# A minibinder on a STAS/SEC14 domain

The binder covers a surface where a hydrophobic stretch of target helix, rich in phenylalanine, meets neighbouring loops and a rim of polar and basic side chains. The target is a STAS/SEC14 domain-containing protein from Flammeovirgaceae, and its sequence may represent just one domain.

Target sequence: MEETFFKIEFIEELNLSHLTFQRKCTSDHFRLAYGQLVELFHSKGHNNHITDTSTMGVIGVVDQQWVKANVVPNMRKFADKTKKLNIALILGNDIFATFAAKNIARNFLDKQNIDIHYFAGEAEAFDWFKEERTLAA

The starting design, a helical minibinder of 93 residues: SKKELEEEKEDIKRGFNSALDDVDNFYESLQSNGIKEFKEELKKHKQFKKKDQKIFLKALKLDKKDFKKVLIKLREEMLKNVEKLGVLEKVFN

Modelled complex:
């Protein structure tokens, strides 16, 4: 019995939420993951987020519209309003996952005060957040 | 190396199998507003040779059933191609 489809953790020293998909999600699991992420933003009021999309799989149009309507506004609303919302997406070698990630990211690109970057690996993304924190301090 | 070959095969399997498991959603996403972005990503992707890119782009014009059939066939051809390159590498190394 597989109980986890995603993992969310908070990294205090980087003020960062880290979402990883453990396998291809159903619509329900996808929405649960982003729902929990929004609640974490509400609880922490942080400004840095990383999603590893390398195993996420295809995300359908209905779920993409759901993210646009329910996740994007609330992430910006609950994030630290004194800072840019910095989002890193880890892209794998899977063109199908890359397409899904970039199609979702398009919903954020129309929002002011949000900065989205793509990385081939987790190490590069964490380096970016460490540099960003140093500059913002 | 043998490890790199198997990893490349697994990347191909994982990607195509994910899309094929939910091909209706994948197809609809492409048809509604995703074709341009997907074409750009396809051209950048190292695993897709120009021949494979052309097949994929032509498949975007097919109906859902025939699109699925092309994806299945493309997956198998790409896996065969990776295996052939592995054999040639062993012969010359």
């Amino acid at each position: 019995m597989e109980e986890t489809f995603f993992k969310i953790e908070f990294i205090e020293e980087l003020n960062l939420s880290h979402l990883t998909f453990q396998r291809k999600c159903t619509s329900d699991h996808f929405r649960l993951a982003y729902g929990q992420l929004v609640e974490l933003f509400h609880s922490k009021g942080h400004n840095n987020h990383i999603t590893d999309t390398s195993t996420m799989g295809v995300i359908g149009v209905v779920d993409q519209q759901w993210v646009k309507a329910n996740v994007v506004p609330n992430m910006r609303k609950f994030a630290d309003k004194t800072k840019k919302l910095n989002i890193a997406l880890i892209l794998g070698n899977d063109i199908f996952a890359t397409f899904a990630a970039k199609n979702i990211a398009r919903n954020f690109l129309d929002k002011q005060n949000i900065d989205i970057h793509y990385f081939a690996g987790e190490a590069e993304a964490f380096d970016w957040f460490k540099e960003e924190r140093t500059l913002a301090a | 190396s043998k490890k790199e070959l198997e990893e490349e095969k697994e990347d191909i399997k994982r990607g195509f199998n994910s899309a094929l498991d939910d091909v209706d959603n994948f197809y609809e996403s492409l048809q509604s507003n995703g074709i341009k972005e997907f074409k750009e990503e396809l051209k950048k992707h190292k695993q897709f040779k120009k021949k494979d890119q052309k097949i994929f782009l032509k498949a975007l014009k097919l109906d859902k059933k025939d699109f699925k059939k092309v994806l299945i066939k493309l997956r198998e051809e790409m896996l065969k191609n990776v295996e052939k390159l592995g054999v040639l590498e062993k012969v010359f190394n």

All structures and binding changes here are computational predictions, not observations. Each mutant is made from the best design so far, the incumbent, and compared with it. Substitutions always refer to the binder.

## The Asn93 edge and the hydrophobic patch

Against the target, D11Q makes for a binder predicted to be about unchanged. Asp11, in binder helix 1, only grazes target Asn93, whereas the longer, neutral glutamine hydrogen-bonds to that residue's backbone. A bond at an exposed edge may gain little over the bonds to water it replaces. The starting design remains the incumbent.

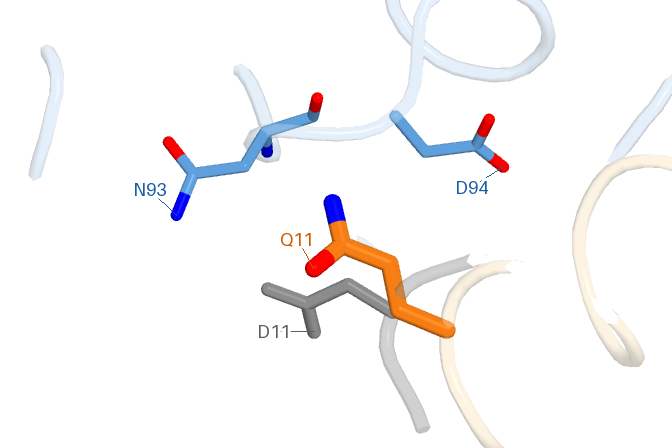
D11Q beside target Asn93 and Asp94, with the old side chain gray, the new one orange and target residues blue. In every panel, a dashed line is a polar contact in that particular model; a bond that most other predictions lack is treated as absent in the text.

If the binder is given F26Q, N33Q and E41Q, it will likely bind far worse. Phe26, in binder helix 2, lies against target Val58, Phe96 and Phe99, while binder Asn33 only brushes the target's Asn103 and Arg106. Glu41, in binder helix 3, rests on target Ile95 and Thr98 and forms a salt bridge with Lys102. The mutant has no reliable placement. Losing an aromatic ring and an ion pair could each be costly, but their effects cannot be separated.

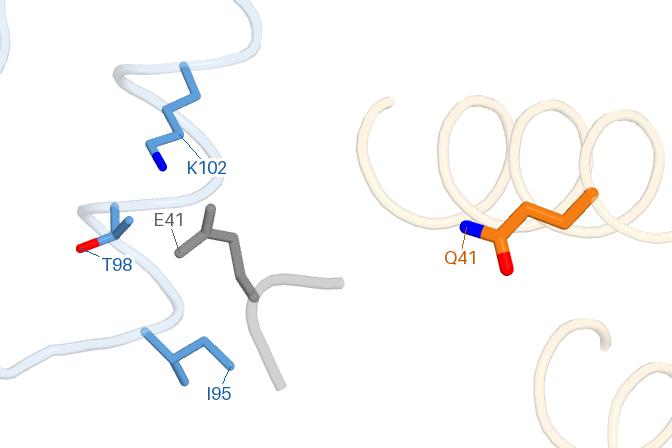
E41Q, overlaid on the earlier pose, with target Ile95, Thr98 and Lys102.

The L30R mutant's predicted affinity is far lower than the incumbent's. Leu30, in binder helix 2, sits against target Phe99, and with arginine there no dependable complex emerges. The likely reason is that a long, charged side chain is expensive to strip of water in a spot suited to a compact hydrophobe.

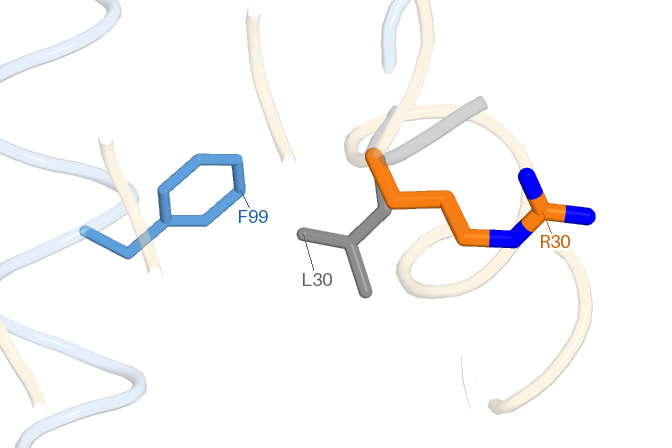
L30R, overlaid on the earlier pose, beside target Phe99.

Once S18A, N25H and F38I are made, the modelled interaction is weakened. Binder Ser18 meets target Lys24, binder Asn25 meets target Gly60, and Phe38 in binder helix 3 covers target Ile95 and Phe99. The mutant's position on the target is uncertain. Isoleucine keeps the hydrophobic character but may not fill the space of a flat ring, although either of the other substitutions could be responsible.

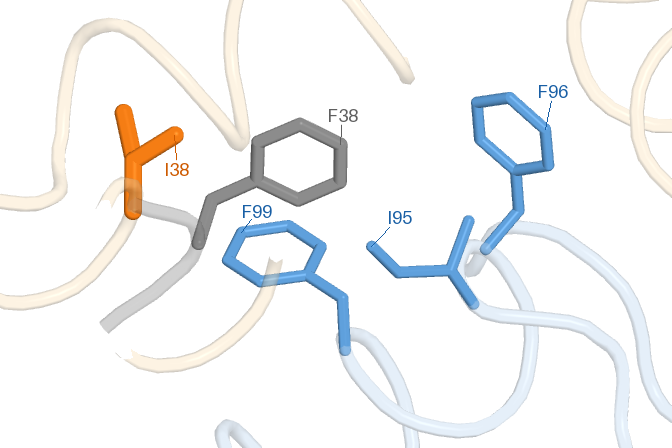
F38I, overlaid on the earlier pose, with target Ile95, Phe96 and Phe99.

## Helix 2 and its flanking contacts

The predicted consequence of N25D is greatly strengthened binding. In binder helix 2, aspartate lies against target Gly60 just as asparagine does, with nearly the same shape but a negative charge. The differences appear elsewhere: binder Asp22 now contacts target Val58 and binder Glu28 contacts target Val61, while the salt bridge from binder Glu37 to target Arg106 is lost. This suggests a slight reseating against the target's Val58 to Val61 stretch, though the contacts do not show why the charge causes it. This mutant becomes the incumbent, and Asp25 is carried forward.

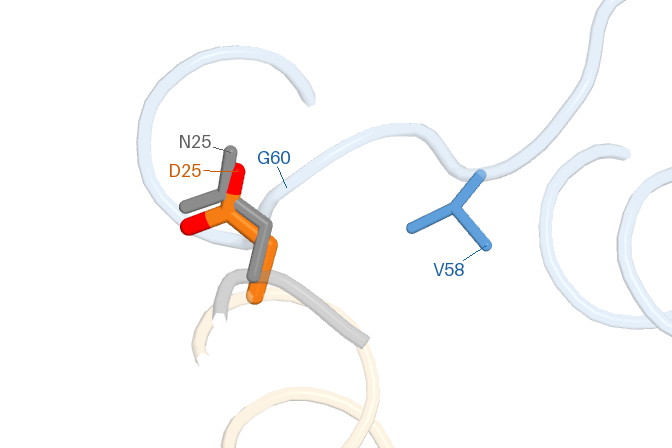
N25D beside target Val58 and Gly60.

What S29V, E41M and F56Q do, basically, is sharply reduce predicted binding. In the incumbent, binder Ser29 hydrogen-bonds to target Gln64 and Asn103, which a valine side chain cannot do. Methionine cannot reproduce the salt bridge from binder Glu41 to target Lys102, and glutamine replaces the helix 4 ring that touches target Phe96. No convincing pose results, and any of these losses could contribute.

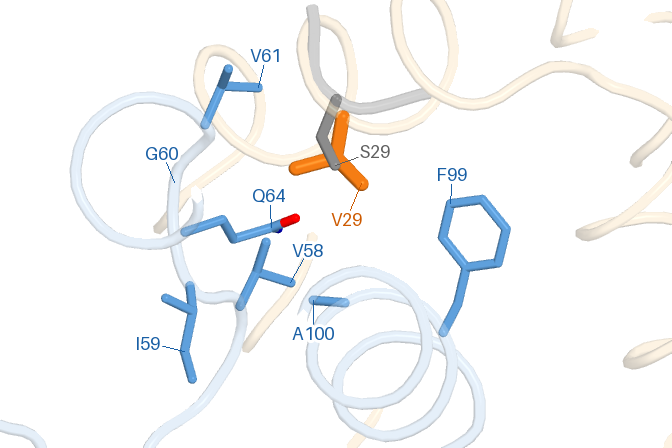
S29V among target residues including Val61, Gln64 and Phe99.

Against the target, F16M, D21L and L42Y make for a far worse binder in the prediction. Binder Phe16, in helix 1, leans on target Phe96, binder Asp21 skims target Lys24, and binder Leu42, in helix 3, meets target Ile95. The mutant cannot be placed with confidence. Methionine gives up ring-to-ring contact and tyrosine may crowd the leucine's space, but neither idea is tested alone.

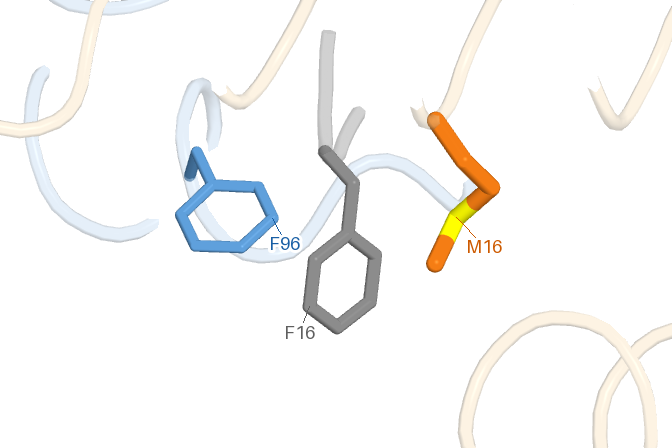
F16M, overlaid on the earlier pose, beside target Phe96.

Given H45W, the binder will likely bind far worse. His45, in the loop after binder helix 3, fits against target Asn93 and Ile95 and hydrogen-bonds to the Asn93 backbone. With tryptophan, the binding arrangement is unresolved. The larger ring probably cannot match histidine's fit at this edge.

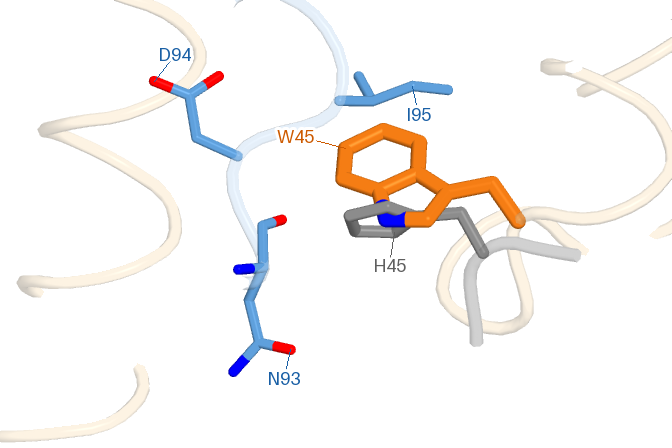
H45W, overlaid on the earlier pose, with target Asn93, Asp94 and Ile95.

The E28D mutant's computed affinity is far below the incumbent's. Glu28, in binder helix 2, lies along target Val61, while aspartate makes no lasting contact. Binder Asp22 also loses its contact with target Val58. Since the charge is unchanged, length seems to matter: glutamate's extra methylene can reach the valine while leaving the carboxylate in water.

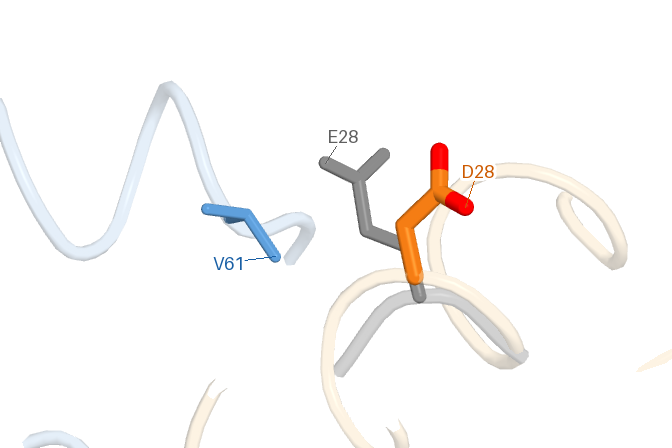
E28D beside target Val61.

## Around Asn93, Ile95 and Phe96

With F48Y made, the predicted interaction is severely undermined. Binder Phe48, a loop residue, touches target Ile95, and the tyrosine mutant yields no trustworthy pose. The added hydroxyl may be awkward in these hydrophobic surroundings or may disturb the binder's own loop. The contacts do not settle which.

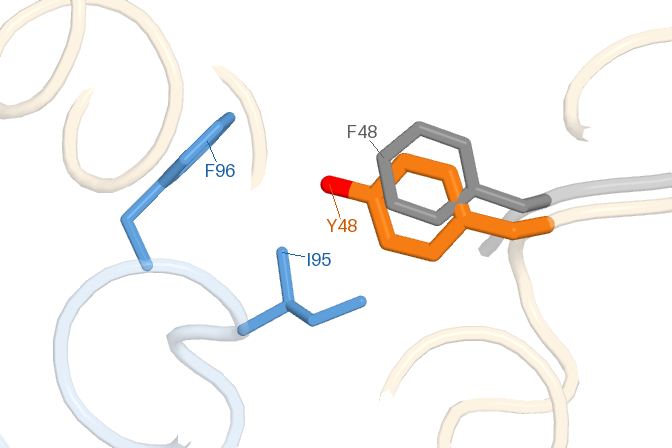
F48Y, overlaid on the earlier pose, with target Ile95 and Phe96.

The expected consequence of A19R, L42V and F48D is much weaker binding. Ala19, in binder helix 1, sits against target Phe96, and binder Leu42 and Phe48 both meet target Ile95. The mutant has no well-defined placement. Together, the substitutions bring charges to a nonpolar patch and shorten a hydrophobic contact, which plausibly spoils the fit without identifying one cause.

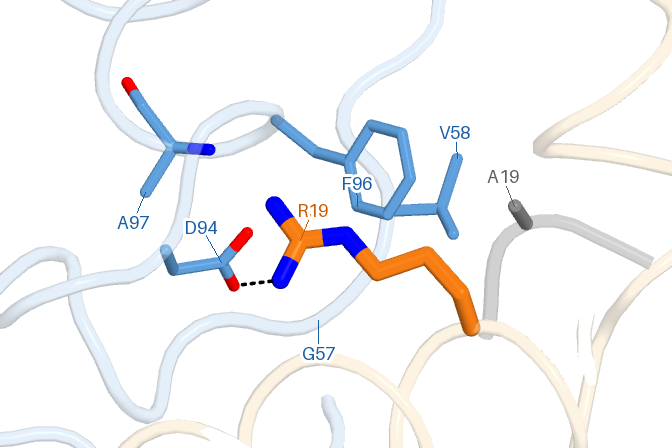
A19R among target residues including Val58, Asp94 and Phe96.

What D11L, G15E and D21A do is cut predicted binding steeply. In this incumbent, binder Asp11 hydrogen-bonds to target Asn93, a bond the leucine side chain cannot make. Binder Gly15 lies just within reach of target Asp94 and Phe96, and binder Asp21 grazes target Lys24. The resulting complex is uncertain. Glutamate at position 15 adds bulk and negative charge near the target's aspartate, one possible cause among several.

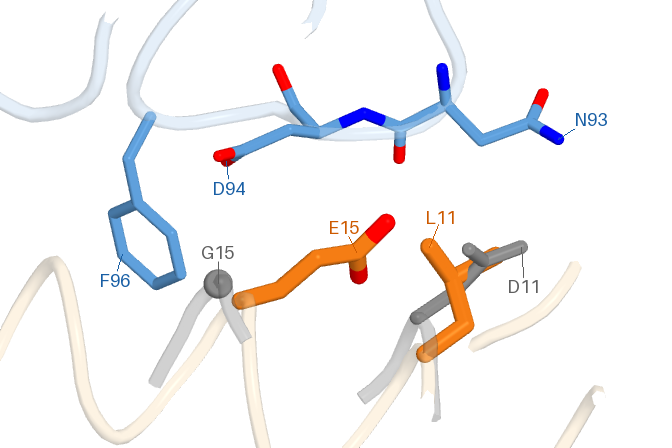
G15E and D11L, overlaid on the earlier pose, with target Asn93, Asp94 and Phe96.

Against the target, H45Q is predicted to make a far worse binder. Glutamine keeps histidine's contact with target Ile95 but loses both the packing and the hydrogen bond at target Asn93. Binder Glu37 regains its salt bridge with target Arg106, while binder Asp22 and Glu28 come away from target Val58 and Val61. These distant changes reverse those seen with N25D, so the histidine may help set how the whole binder sits.

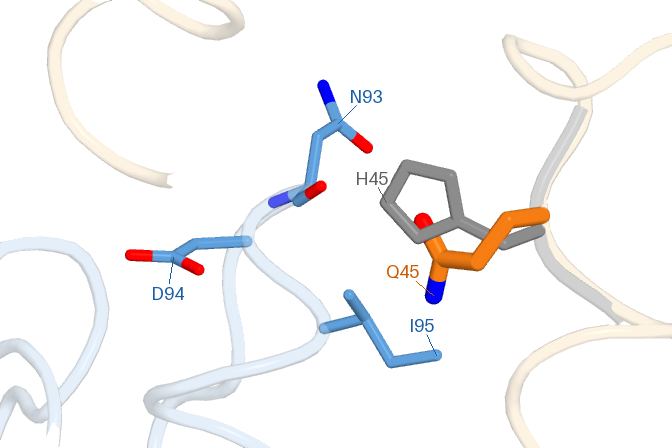
H45Q with target Asn93, Asp94 and Ile95.

## Across the site, from Val58 to Ile95

If the binder takes D22W, L30W and F48V, it will likely bind far more weakly. Asp22, in the loop between binder helices 1 and 2, forms a salt bridge with target Lys24 and rests on target Val58. Binder Leu30 and Phe48 meet target Phe99 and Ile95, respectively. No credible pose is found. The tryptophans may overfill their sites, the ion pair is no longer possible, and valine has less reach than phenylalanine, so the cause stays open.

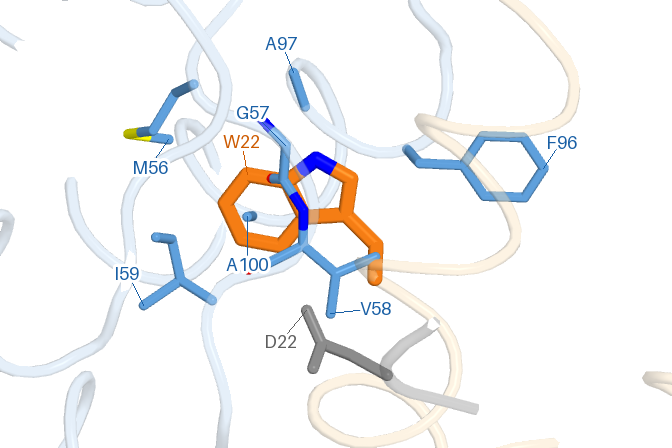
D22W, overlaid on the earlier pose, among target residues including Val58, Phe96 and Ala97.

The S29N mutant's modelled affinity is far lower than the incumbent's. Binder Ser29 hydrogen-bonds to target Gln64 and Asn103, whereas asparagine makes neither bond and lies against target Val61. The contacts of binder Asp22 with target Val58 and binder Glu28 with target Val61 also disappear. Polarity alone seems insufficient here, and the site appears to need the size and geometry of a small hydroxyl group.

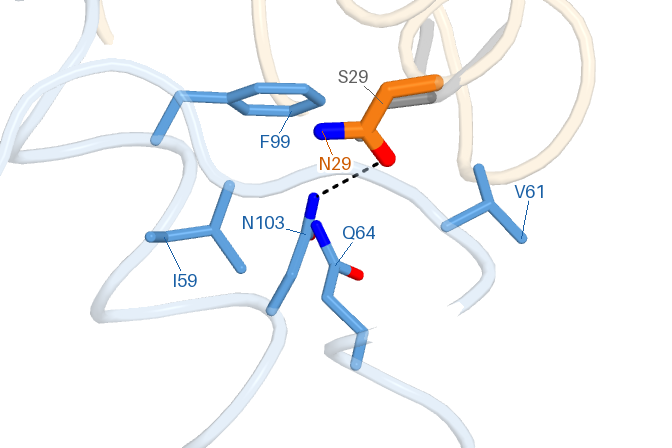
S29N with target residues including Val61, Gln64 and Asn103.

Once F16T, G34D and E37Q are made, the computed interaction is badly undermined. Threonine removes the binder ring that meets target Phe96. Binder Gly34, in the loop between helices 2 and 3, skims target Phe99, and binder Glu37 lightly touches target Phe99 and Arg106. The mutant's placement is unreliable. Lost aromatic packing could explain this, as could replacing a flexible loop glycine or neutralizing an acid near the arginine.

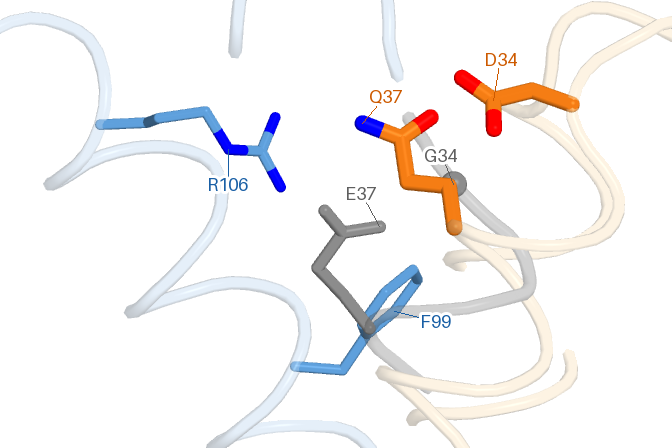
E37Q and G34D, overlaid on the earlier pose, with target Phe99 and Arg106.

The predicted consequence of F16W, D21E and Q47Y is strengthened binding. Binder Trp16 keeps the contact with target Phe96, using a broader ring. Binder Glu21, like the aspartate it replaces, only grazes target Lys24. In the binder loop, Gln47 brushes target Asn93, but Tyr47 has no persistent contact.

Elsewhere, binder Glu8, Ser32 and Phe38 gain contacts with target Asn93, Val61 and Phe96, respectively. Binder Ser18 and His45 lose their hydrogen bonds to the backbone of target Val58 and Asn93, and binder Phe48 leaves target Ile95. Closer packing around the target's Phe96 is a plausible explanation, but no substitution is isolated. All three are carried forward in the new incumbent.

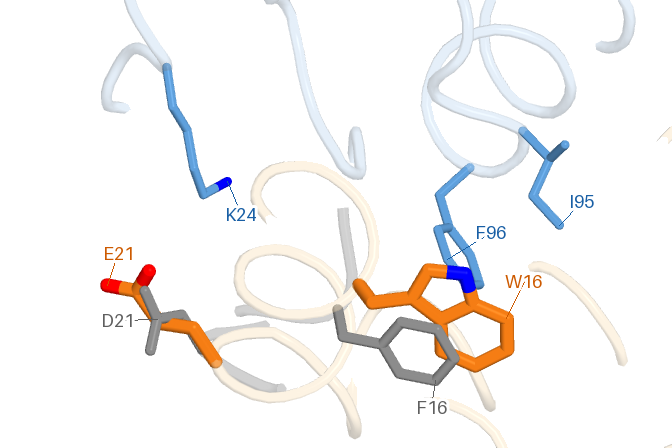
F16W and D21E with target Lys24, Ile95 and Phe96.

What W16F, H45Q and F48Y do is greatly reduce predicted binding. Binder Phe16 still meets target Phe96, and binder Gln45 meets target Ile95 as the histidine does. Binder Tyr48 grazes that isoleucine, where Phe48 has no stable contact. Binder Phe38 loses its contact with target Phe96, binder Phe56 gains one, and binder Ser18 recovers its bond to the target's Val58 backbone. Because H45Q and F48Y each fare poorly alone in the previous incumbent, this result cannot establish the value of Trp16.

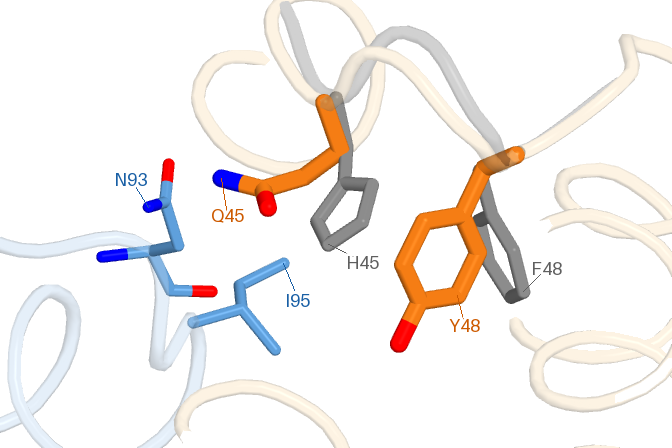
H45Q and F48Y with target Asn93 and Ile95.

## The whole interface

The best design carries F16W, D21E, N25D and Q47Y. It is predicted to bind far better than the starting design, with a confidently modelled interface.

Final sequence: SKKELEEEKEDIKRGWNSALEDVDDFYESLQSNGIKEFKEELKKHKYFKKKDQKIFLKALKLDKKDFKKVLIKLREEMLKNVEKLGVLEKVFN

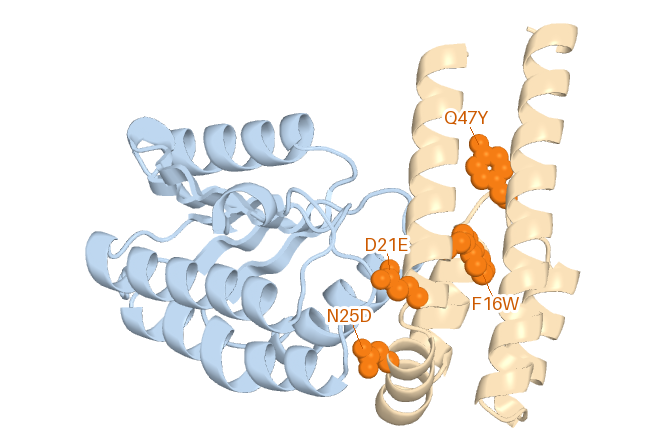
The final complex, with the target pale blue, the binder pale orange and side chains that differ from the start as orange spheres.

The predictions favor a hydrophobic centre over the target's Ile95, Phe96 and Phe99. On the binder, this means aromatic rings at positions 16, 26 and 38, a small alanine at 19 and leucine at 30. Of these, only position 30 is changed alone, so the other preferences rest on contacts and combined substitutions.

Around that centre, they favor precisely sized polar residues: binder Asp25 against target Gly60, Glu28 reaching target Val61, Ser29 bonding to target Gln64, and His45 beside target Ile95. The best design also pairs binder Asp22 and Glu41 with target Lys24 and Lys102, and binder Asn33 hydrogen-bonds to target Gln64 and Arg106. Binder position 11 accepts aspartate or glutamine in the starting design.

The predictions argue against arginine at binder position 30, a shorter acid at 28, asparagine at 29, tryptophan or glutamine at 45, and tyrosine at 48. Even conservative substitutions can shift contacts across this site, so the favored side chains are those that keep the binder seated on both the hydrophobic patch and the target's Val58 to Val61 stretch.